# Reading the interface of a minibinder for molybdenum cofactor biosynthesis protein B

The starting design is a 66-residue minibinder that rests its second and third helices, and the loop between them, against bacterial molybdenum cofactor biosynthesis protein B.

Target sequence: MIKVGILSVSDTRKKDTDRSGEVIRRLLAKDRFEVCEYDVVRDEKNQIKKFLIKYADAFKVDLVLTTGGTGIGPRDVTPEATREIIEKEVCGIAELIRAKGYRKAKTAVLSRGVAGVRKGTLIVNLPGSPKGAKESLGFILDILEHSIEMLRGGGH

Starting design: SRRFRERYRRLLRRFLRVVEANPGKSVKDLFTELLFAYIDRSGIPPSREDADLLSRVYQALRRARR

Modelled complex:
């Protein structure tokens, strides 16, 4: 069982209106994943960082999926927040998301999402839209279980 | 270690007082408020020792409410 935290980053959405968070939860509704934590926060770098630290350090989830804040807009800071708290960047995950996303829409090259490891937790940024989040998670879903297994085997 | 145990006991005592004073609020929400205040004072990100400390405090608070 893989413990998952979902962090939606949006200035406007709340838990009851967050379609992207709902889509992610539905995709993870399998025996392999258990969504233990879910929050919606504003596009504020320090707030995003504090929630990521809560999930990774205090709650010790295996996987954090963020949605939103990955574009090139002035309030898009999720990649910066993530980079400031991860210990190892896992560039290949973000590259795969963009490469497969590009086949559906050339604008995927504008996504600035990252993936990385903090302690025992893998953190992956997903796009903010429900469609983007669903597609991106789908591109990597089959490797997430193996990725967590590798992280557990490499942990001390 | 003696330093880790002292830090743990001090932090747990502080958080317990808040949890006990707020029986109608969830432990998770209270812990989140206190954690965020702690991070703001100590600077981000926490060390590995601090991460272990925070995790142990949270679990203890959950058990205390139950």
């Amino acid at each position: 069982m893989i413990k998952v935290g979902i962090l939606s980053v949006s200035d406007t959405r709340k838990k009851d209106t967050d379609r992207s968070g709902e889509v992610i939860r539905r995709l993870l509704a399998k025996d392999r994943f258990e969504v233990c934590e879910y929050d919606v926060v504003r596009d504020e770098k320090n707030q995003i960082k504090k929630f990521l630290i809560k999930y990774a350090d205090a709650f010790k989830v295996d996987l954090v999926l963020t949605t939103g804040g990955t574009g090139i807009g002035p309030r898009d800071v999720t990649p910066e927040a993530t980079r400031e708290i991860i210990e190892k960047e896992v560039c290949g995950i973000a590259e795969l998301i963009r490469a497969k996303g590009y086949r559906k829409a050339k604008t995927a090259v504008l996504s600035r999402g990252v993936a990385g490891v903090r302690k025992g937790t893998l953190i992956v940024n997903l796009p903010g839209s429900p469609k983007g989040a669903k597609e991106s998670l789908g591109f990597i879903l089959d490797i997430l279980e193996h990725s967590i297994e590798m992280l557990r085997g490499g942990g001390h | 270690s003696r330093r880790f145990r002292e830090r743990y006991r001090r932090l747990l005592r502080r958080f317990l007082r808040v949890v006990e004073a707020n029986p109608g609020k969830s432990v998770k929400d209270l812990f989140t408020e206190l954690l965020f205040a702690y991070i703001d004072r100590s600077g981000i990100p926490p060390s590995r020792e601090d991460a272990d400390l925070l995790s142990r405090v949270y679990q203890a608070l959950r058990r205390a409410r139950r």

All structures and affinity changes here come from computational prediction, not from measurement.

Residues belong to the binder unless marked as the target's. On helix 2, K28 forms a salt bridge with target E37, and F31 covers target A58 and F59. T32 and L35 meet target K54, while F36, I39 and D40 gather around target K50. In the loop, I44 and P46 touch target I53. Helix 3 sets A51 against target D57, D52 and S55 against target K60, and Y58 against target F59.

## The start of helix 3

Problem: What does R48Q/A51S do to the starting design?

Solution: It is expected to enhance affinity greatly, and both edits are carried forward. R48 had a salt bridge with target E87; Q48 loses it but adds a hydrogen bond to its contact with target K119. S51 keeps alanine's packing against target D57, hydrogen-bonds to it and also touches target K119. A small hydroxyl plausibly suits this charged patch, though neither edit is tested alone.

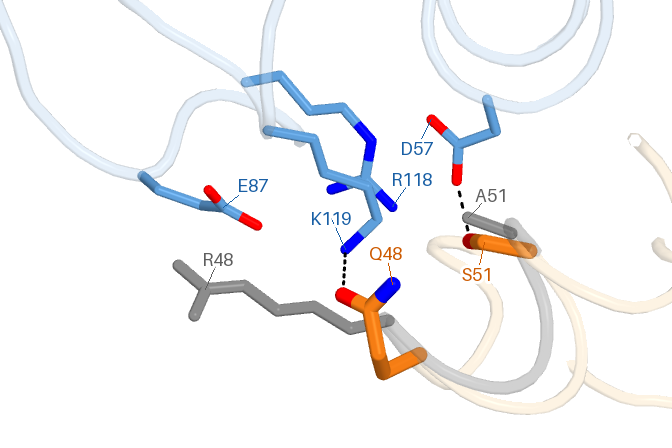
R48Q and A51S are shown near target D57, E87, R118 and K119, with old side chains in gray, new ones in orange and target residues in blue. Only one of the repeated predictions is pictured each time, with dashes for its possible hydrogen bonds; the description keeps to bonds found in a majority of the models.

## The contact faces of helices 2 and 3

Problem: How does K28N/D40Y compare with the best design so far?

Solution: Predicted affinity falls sharply. K28 and D40 formed salt bridges with target E37 and K50, and neither replacement is charged. Losing that pairing may explain the result, but the variant cannot be placed reliably on the target, so its new contacts are unknown.

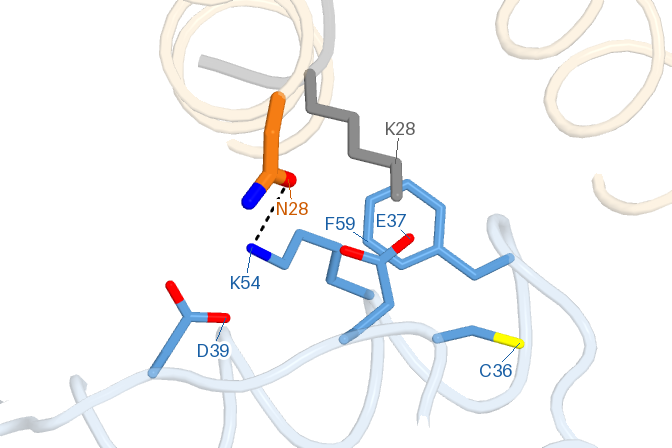
K28N is shown with target C36, E37, D39, K54 and F59.

Problem: What follows from F31S/L54K?

Solution: This pair is expected to reduce affinity greatly, and no dependable complex emerges. F31 lay against target A58 and F59, a nonpolar patch that serine is probably too small and polar to cover. L54 had no lasting target contact, although a charge there may also matter.

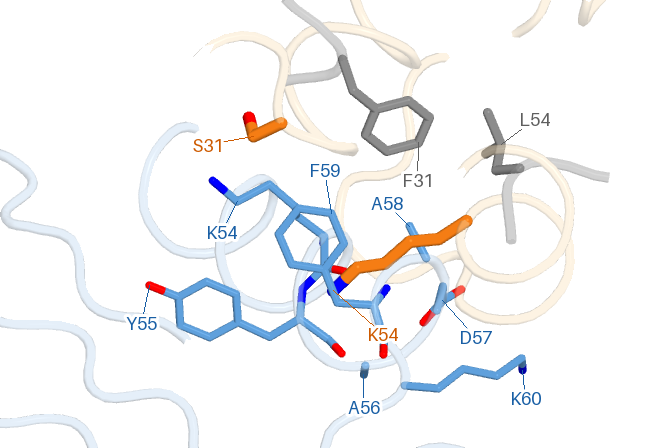
F31S and L54K are overlaid on the earlier pose, near target K54, A58 and F59.

Problem: How does helix 3 respond to S51E/S55K?

Solution: A large loss of affinity is predicted, with the binding mode unresolved. S51 hydrogen-bonded to target D57, and S55 to the backbone of target A58. Glutamate could be repelled by target D57, and lysine by nearby target K60.

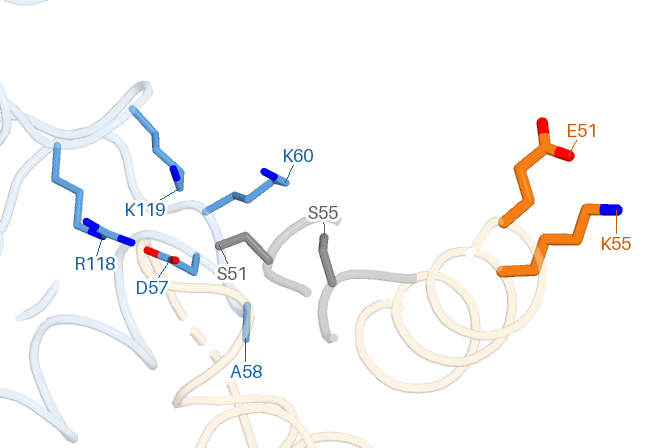
S51E and S55K are overlaid on the earlier pose, beside target D57, A58 and K60.

Problem: What is the effect of K28N/L54W?

Solution: Affinity is expected to drop steeply. Asparagine cannot reproduce the salt bridge from K28 to target E37 and may not reach target F59. Tryptophan adds bulk where L54 made no stable contact. Without a trustworthy pose, either edit could be responsible.

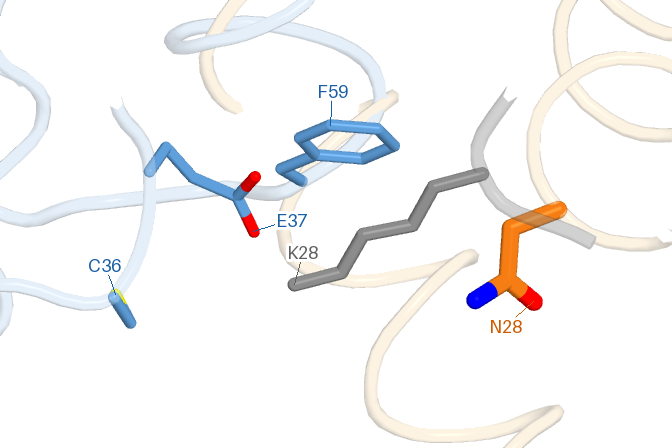
K28N is superimposed on the earlier pose, with target C36, E37 and F59.

Problem: Does L35H/S51D raise or lower predicted affinity?

Solution: It lowers predicted affinity greatly, leaving the new contacts uncertain. L35 lay against target K54, whose hydrocarbon stem probably suits leucine better than histidine. Aspartate replaces the hydroxyl that bonded to target D57 with a potentially repulsive negative charge.

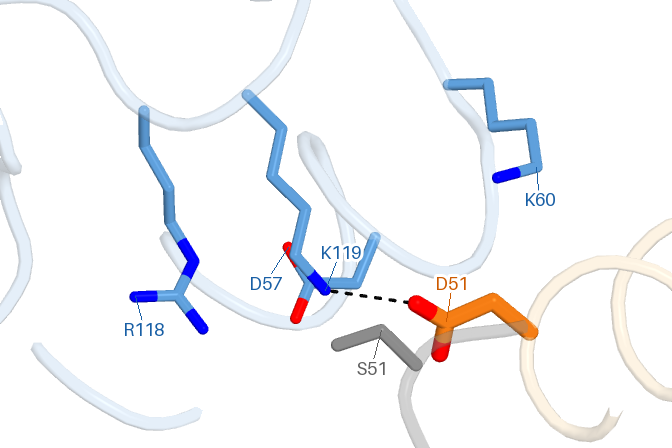
S51D is shown with target D57, K60, R118 and K119.

Problem: How does F31Y/L54V/Y58R fare?

Solution: The variant is expected to reduce affinity markedly and has no reliable placement. F31 and Y58 both touched target F59, so adding a hydroxyl to one and swapping the other for a charged chain may disrupt an aromatic cluster. Valine, at a position with no regular contact, is also less suited to a helix.

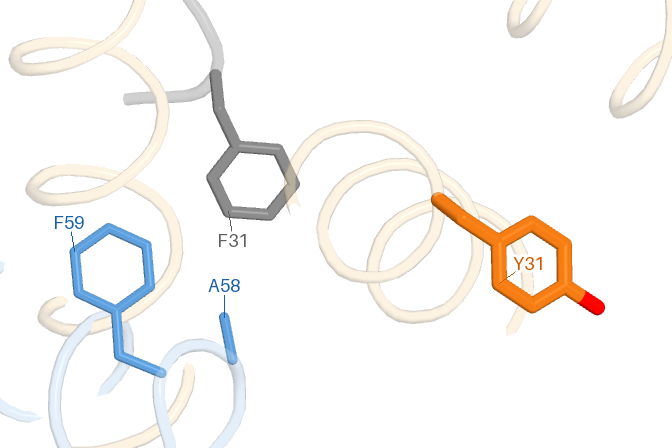
F31Y is overlaid on the earlier pose, next to target A58 and F59.

Problem: What happens with L35K/Y58Q?

Solution: Computed affinity is much lower, and the pose is uncertain. Lysine brings a like charge to where L35 met target K54, while glutamine removes the ring that lay against target F59. Both edits plausibly weaken nonpolar packing.

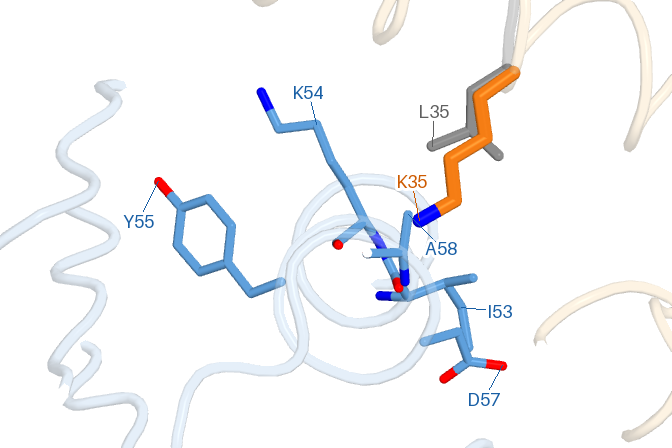
L35K is superimposed on the earlier pose, near target I53, K54 and A58.

## The ends of helix 2

Problem: What does K25R/S42N change?

Solution: It is expected to enhance affinity, and both edits join the best design so far. Position 25 lies in the loop before helix 2, and position 42 near that helix's far end. Neither touches the target consistently before or after, so the contacts do not explain the gain.

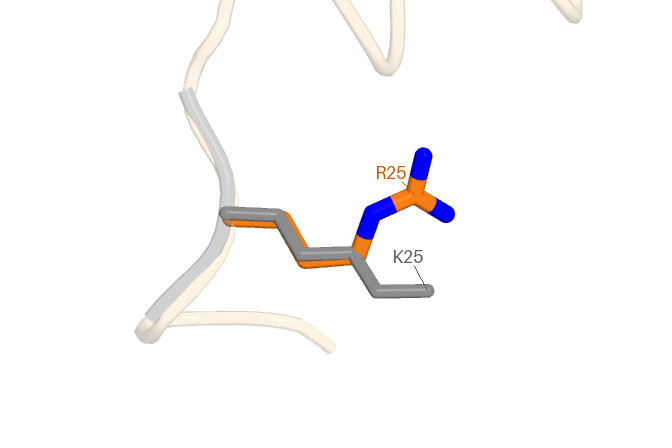
K25R is shown with no target residue near enough to draw.

## Helix 2 and its neighbours on helix 3

Problem: Where does I39E/S51Y/Y58V stand against the best design so far?

Solution: It falls far behind in predicted affinity, with no clear binding mode. Glutamate puts a charge where I39 met target K50 and I53. Tyrosine may be too large to copy the bond from S51 to target D57, and valine too short to replace Y58 against target F59.

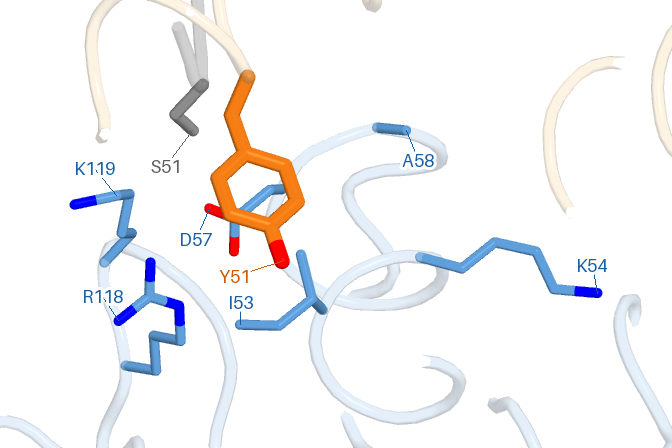
S51Y is overlaid on the earlier pose, near target D57, R118 and K119.

Problem: What results from K28R/F31W/I39E?

Solution: These edits are expected to reduce affinity greatly, and the new contacts cannot be established. Arginine keeps the charge that paired with target E37. However, tryptophan may crowd target A58 and F59, and glutamate is probably a poor partner for nonpolar target I53.

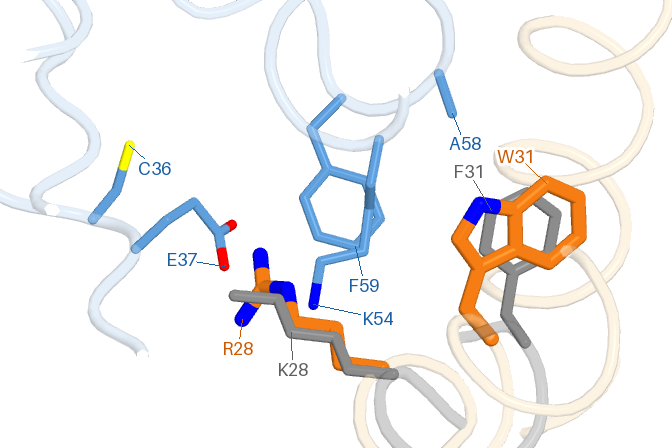
K28R and F31W are overlaid on the earlier pose, with target E37, A58 and F59.

Problem: How does K28H/F36N perform?

Solution: Modelled affinity declines sharply, without a settled pose. Histidine is shorter than lysine and mostly neutral, which makes a salt bridge with target E37 less likely. Asparagine lacks the broad ring that F36 laid against target K50 and F51.

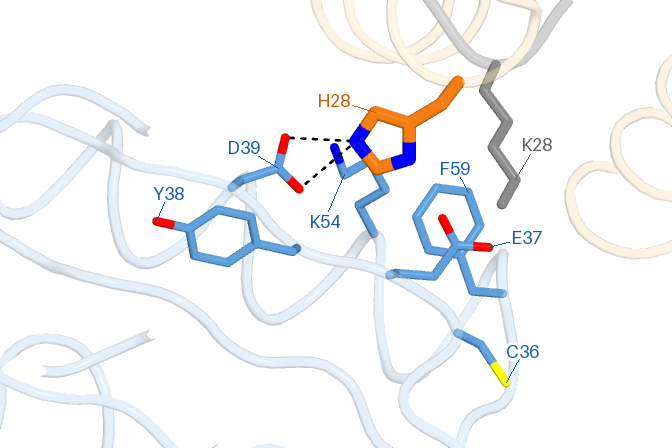
K28H is shown with target residues including E37, D39 and F59.

Problem: What is predicted for K28R/I39W/S55W?

Solution: It is expected to reduce affinity, though less severely than the earlier losses. R28 keeps the salt bridge with target E37 and adds one with target D39, but sits near the like charges of target K15 and K54. W39 extends its packing from target K50 and I53 to target K54, and W55 touches target A58 as well as target K60.

Elsewhere, F36 gains target K54 and I44 gains target I53, while D40 and I44 lose packing against target K50. Repulsion and shifted packing may outweigh the added contacts.

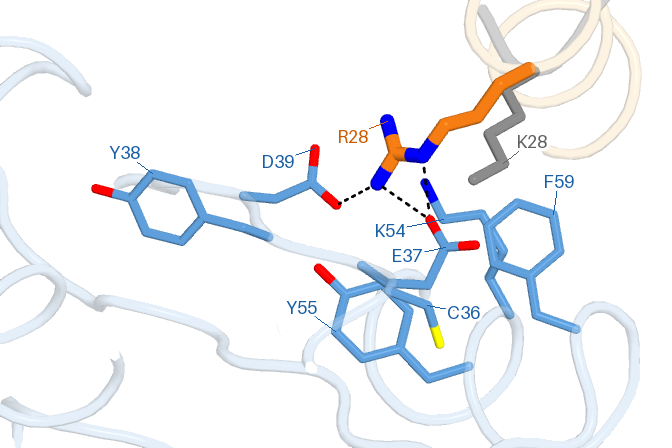
K28R is shown near target E37, D39, K54 and F59.

Problem: Which way does K28H/I39L/S51R move predicted affinity?

Solution: A large reduction is expected, and the variant's position on the target is uncertain. Histidine may forfeit the salt bridge with target E37, and leucine changes the shape presented to target K50 and I53. Arginine complements the charge of target D57 but may not fit where serine did.

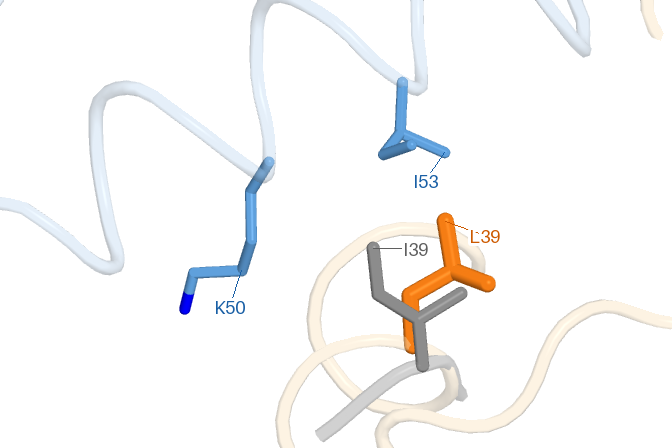
I39L is superimposed on the earlier pose, beside target K50 and I53.

## The connecting loop and its flanking helices

Problem: What comes of L30V/P46A/R66Q?

Solution: The combination is expected to enhance affinity and is carried forward. P46 rested on target I53, whereas A46 makes a backbone hydrogen bond to target K119. P45 and I44 now contact target I53, and I44 also reaches target I85. Meanwhile, D40 and I44 lose packing against target K50, and Q48 loses its hydrogen bond to target K119.

Removing a rigid proline may let the loop settle differently. Positions 30 and 66 make no sustained target contact, but their edits could still contribute.

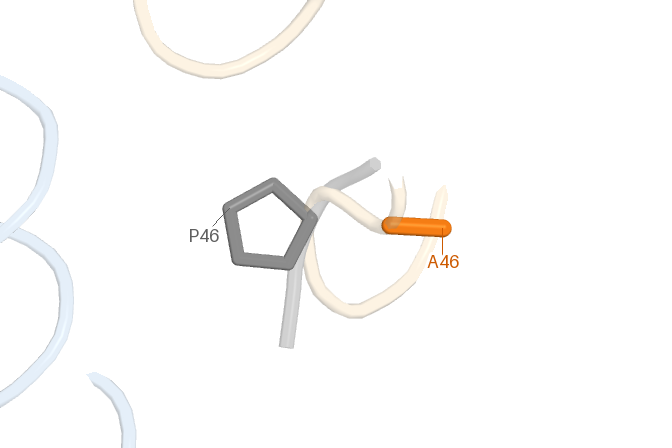
P46A is shown with the old binder overlaid on the new pose and no target residue near enough to draw.

Problem: How does K28L/T32Q/S47Y compare?

Solution: Expected affinity is far lower, and no reliable complex is found. Leucine removes the charge facing target E37, and glutamine may be too long to preserve the hydrogen bond from T32 to target K54. Tyrosine adds bulk where S47 only grazed target K119.

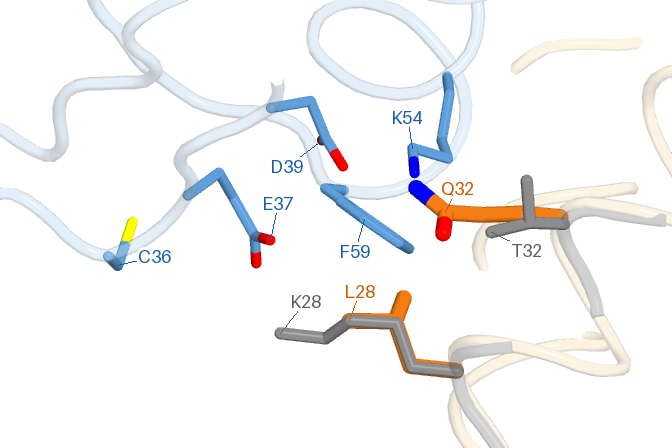
K28L and T32Q are overlaid on the earlier pose, near target E37, K54 and F59.

Problem: What does F31W/T32W/F36Y do?

Solution: It is expected to reduce affinity greatly. The original residues fitted against target A58 and F59, target K54, and target K50 and F51, respectively. Every replacement is larger, which suggests crowding, although the pose is too uncertain to confirm it.

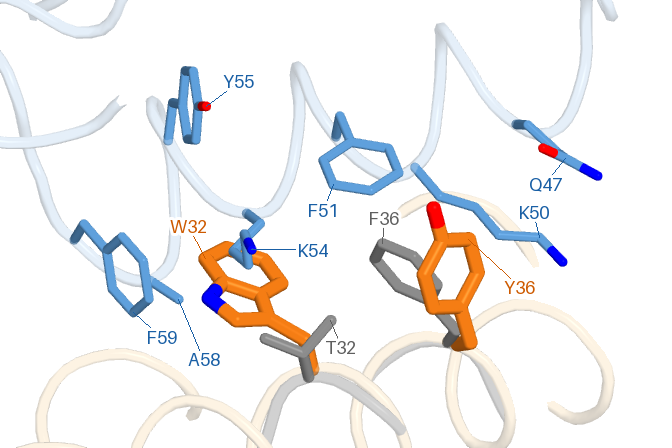
T32W and F36Y are overlaid on the earlier pose, near target K50, F51 and K54.

Problem: What is the outcome of L54R/Q59E?

Solution: Predicted affinity drops steeply, and the binding mode is unclear. In the best design so far, L54 touches target A58, a nonpolar contact that arginine may spoil. Q59 has no persistent target contact, but its new charge cannot be ruled out as a cause.

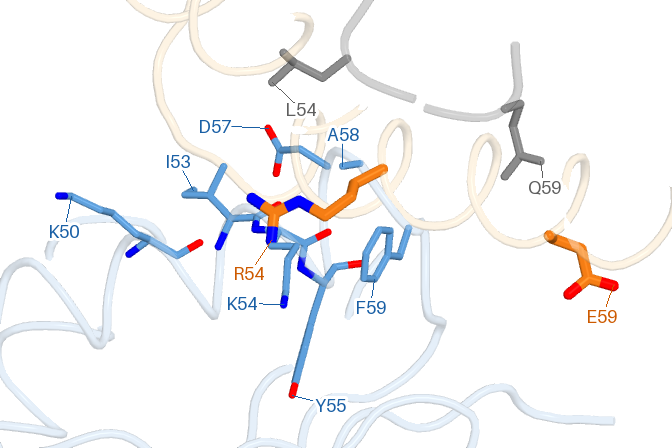
L54R and Q59E are overlaid on the earlier pose, with target D57, A58 and F59.

## The whole interface

The overall best design carries K25R/L30V/S42N/P46A/R48Q/A51S/R66Q. Its interface is confidently modelled, and its predicted affinity is far above that of the starting design.

Final design: SRRFRERYRRLLRRFLRVVEANPGRSVKDVFTELLFAYIDRNGIPASQEDSDLLSRVYQALRRARQ

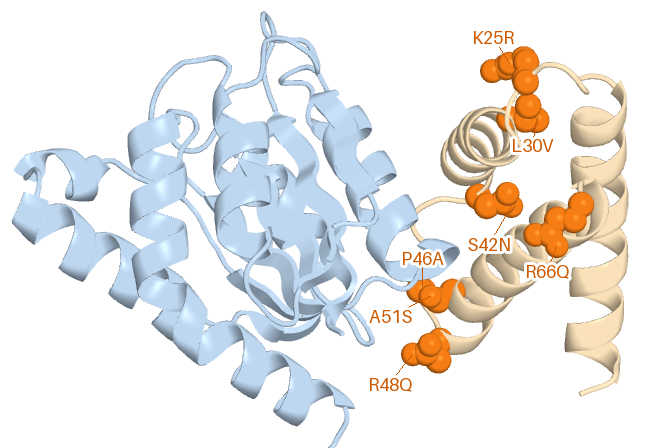
The final complex shows the target in pale blue and the binder in pale orange, with side chains that differ from the start as orange spheres.

The predictions favor a closely fitted, largely nonpolar centre: F31, L54 and Y58 around target A58 and F59, L35 against target K54, and F36 and I39 over target K50, F51 and I53. Around it they favor complementary charges, with K28, D40 and D52 facing target E37, K50 and K60. Small hydroxyl side chains supply hydrogen bonds, from T32 to target K54, S51 to target D57 and K60, and S55 to the backbone of target A58. In the loop, I44 and P45 cover target I53, while the backbone bonds to target R118 and K119.

Because every variant combines edits, preferences at single positions remain inferences. Taken together, the predictions favor keeping lysine at 28, avoiding charge or extra bulk in the nonpolar centre, and keeping 51 and 55 small and neutral, with modest edits reserved for the loops and the rim of the interface.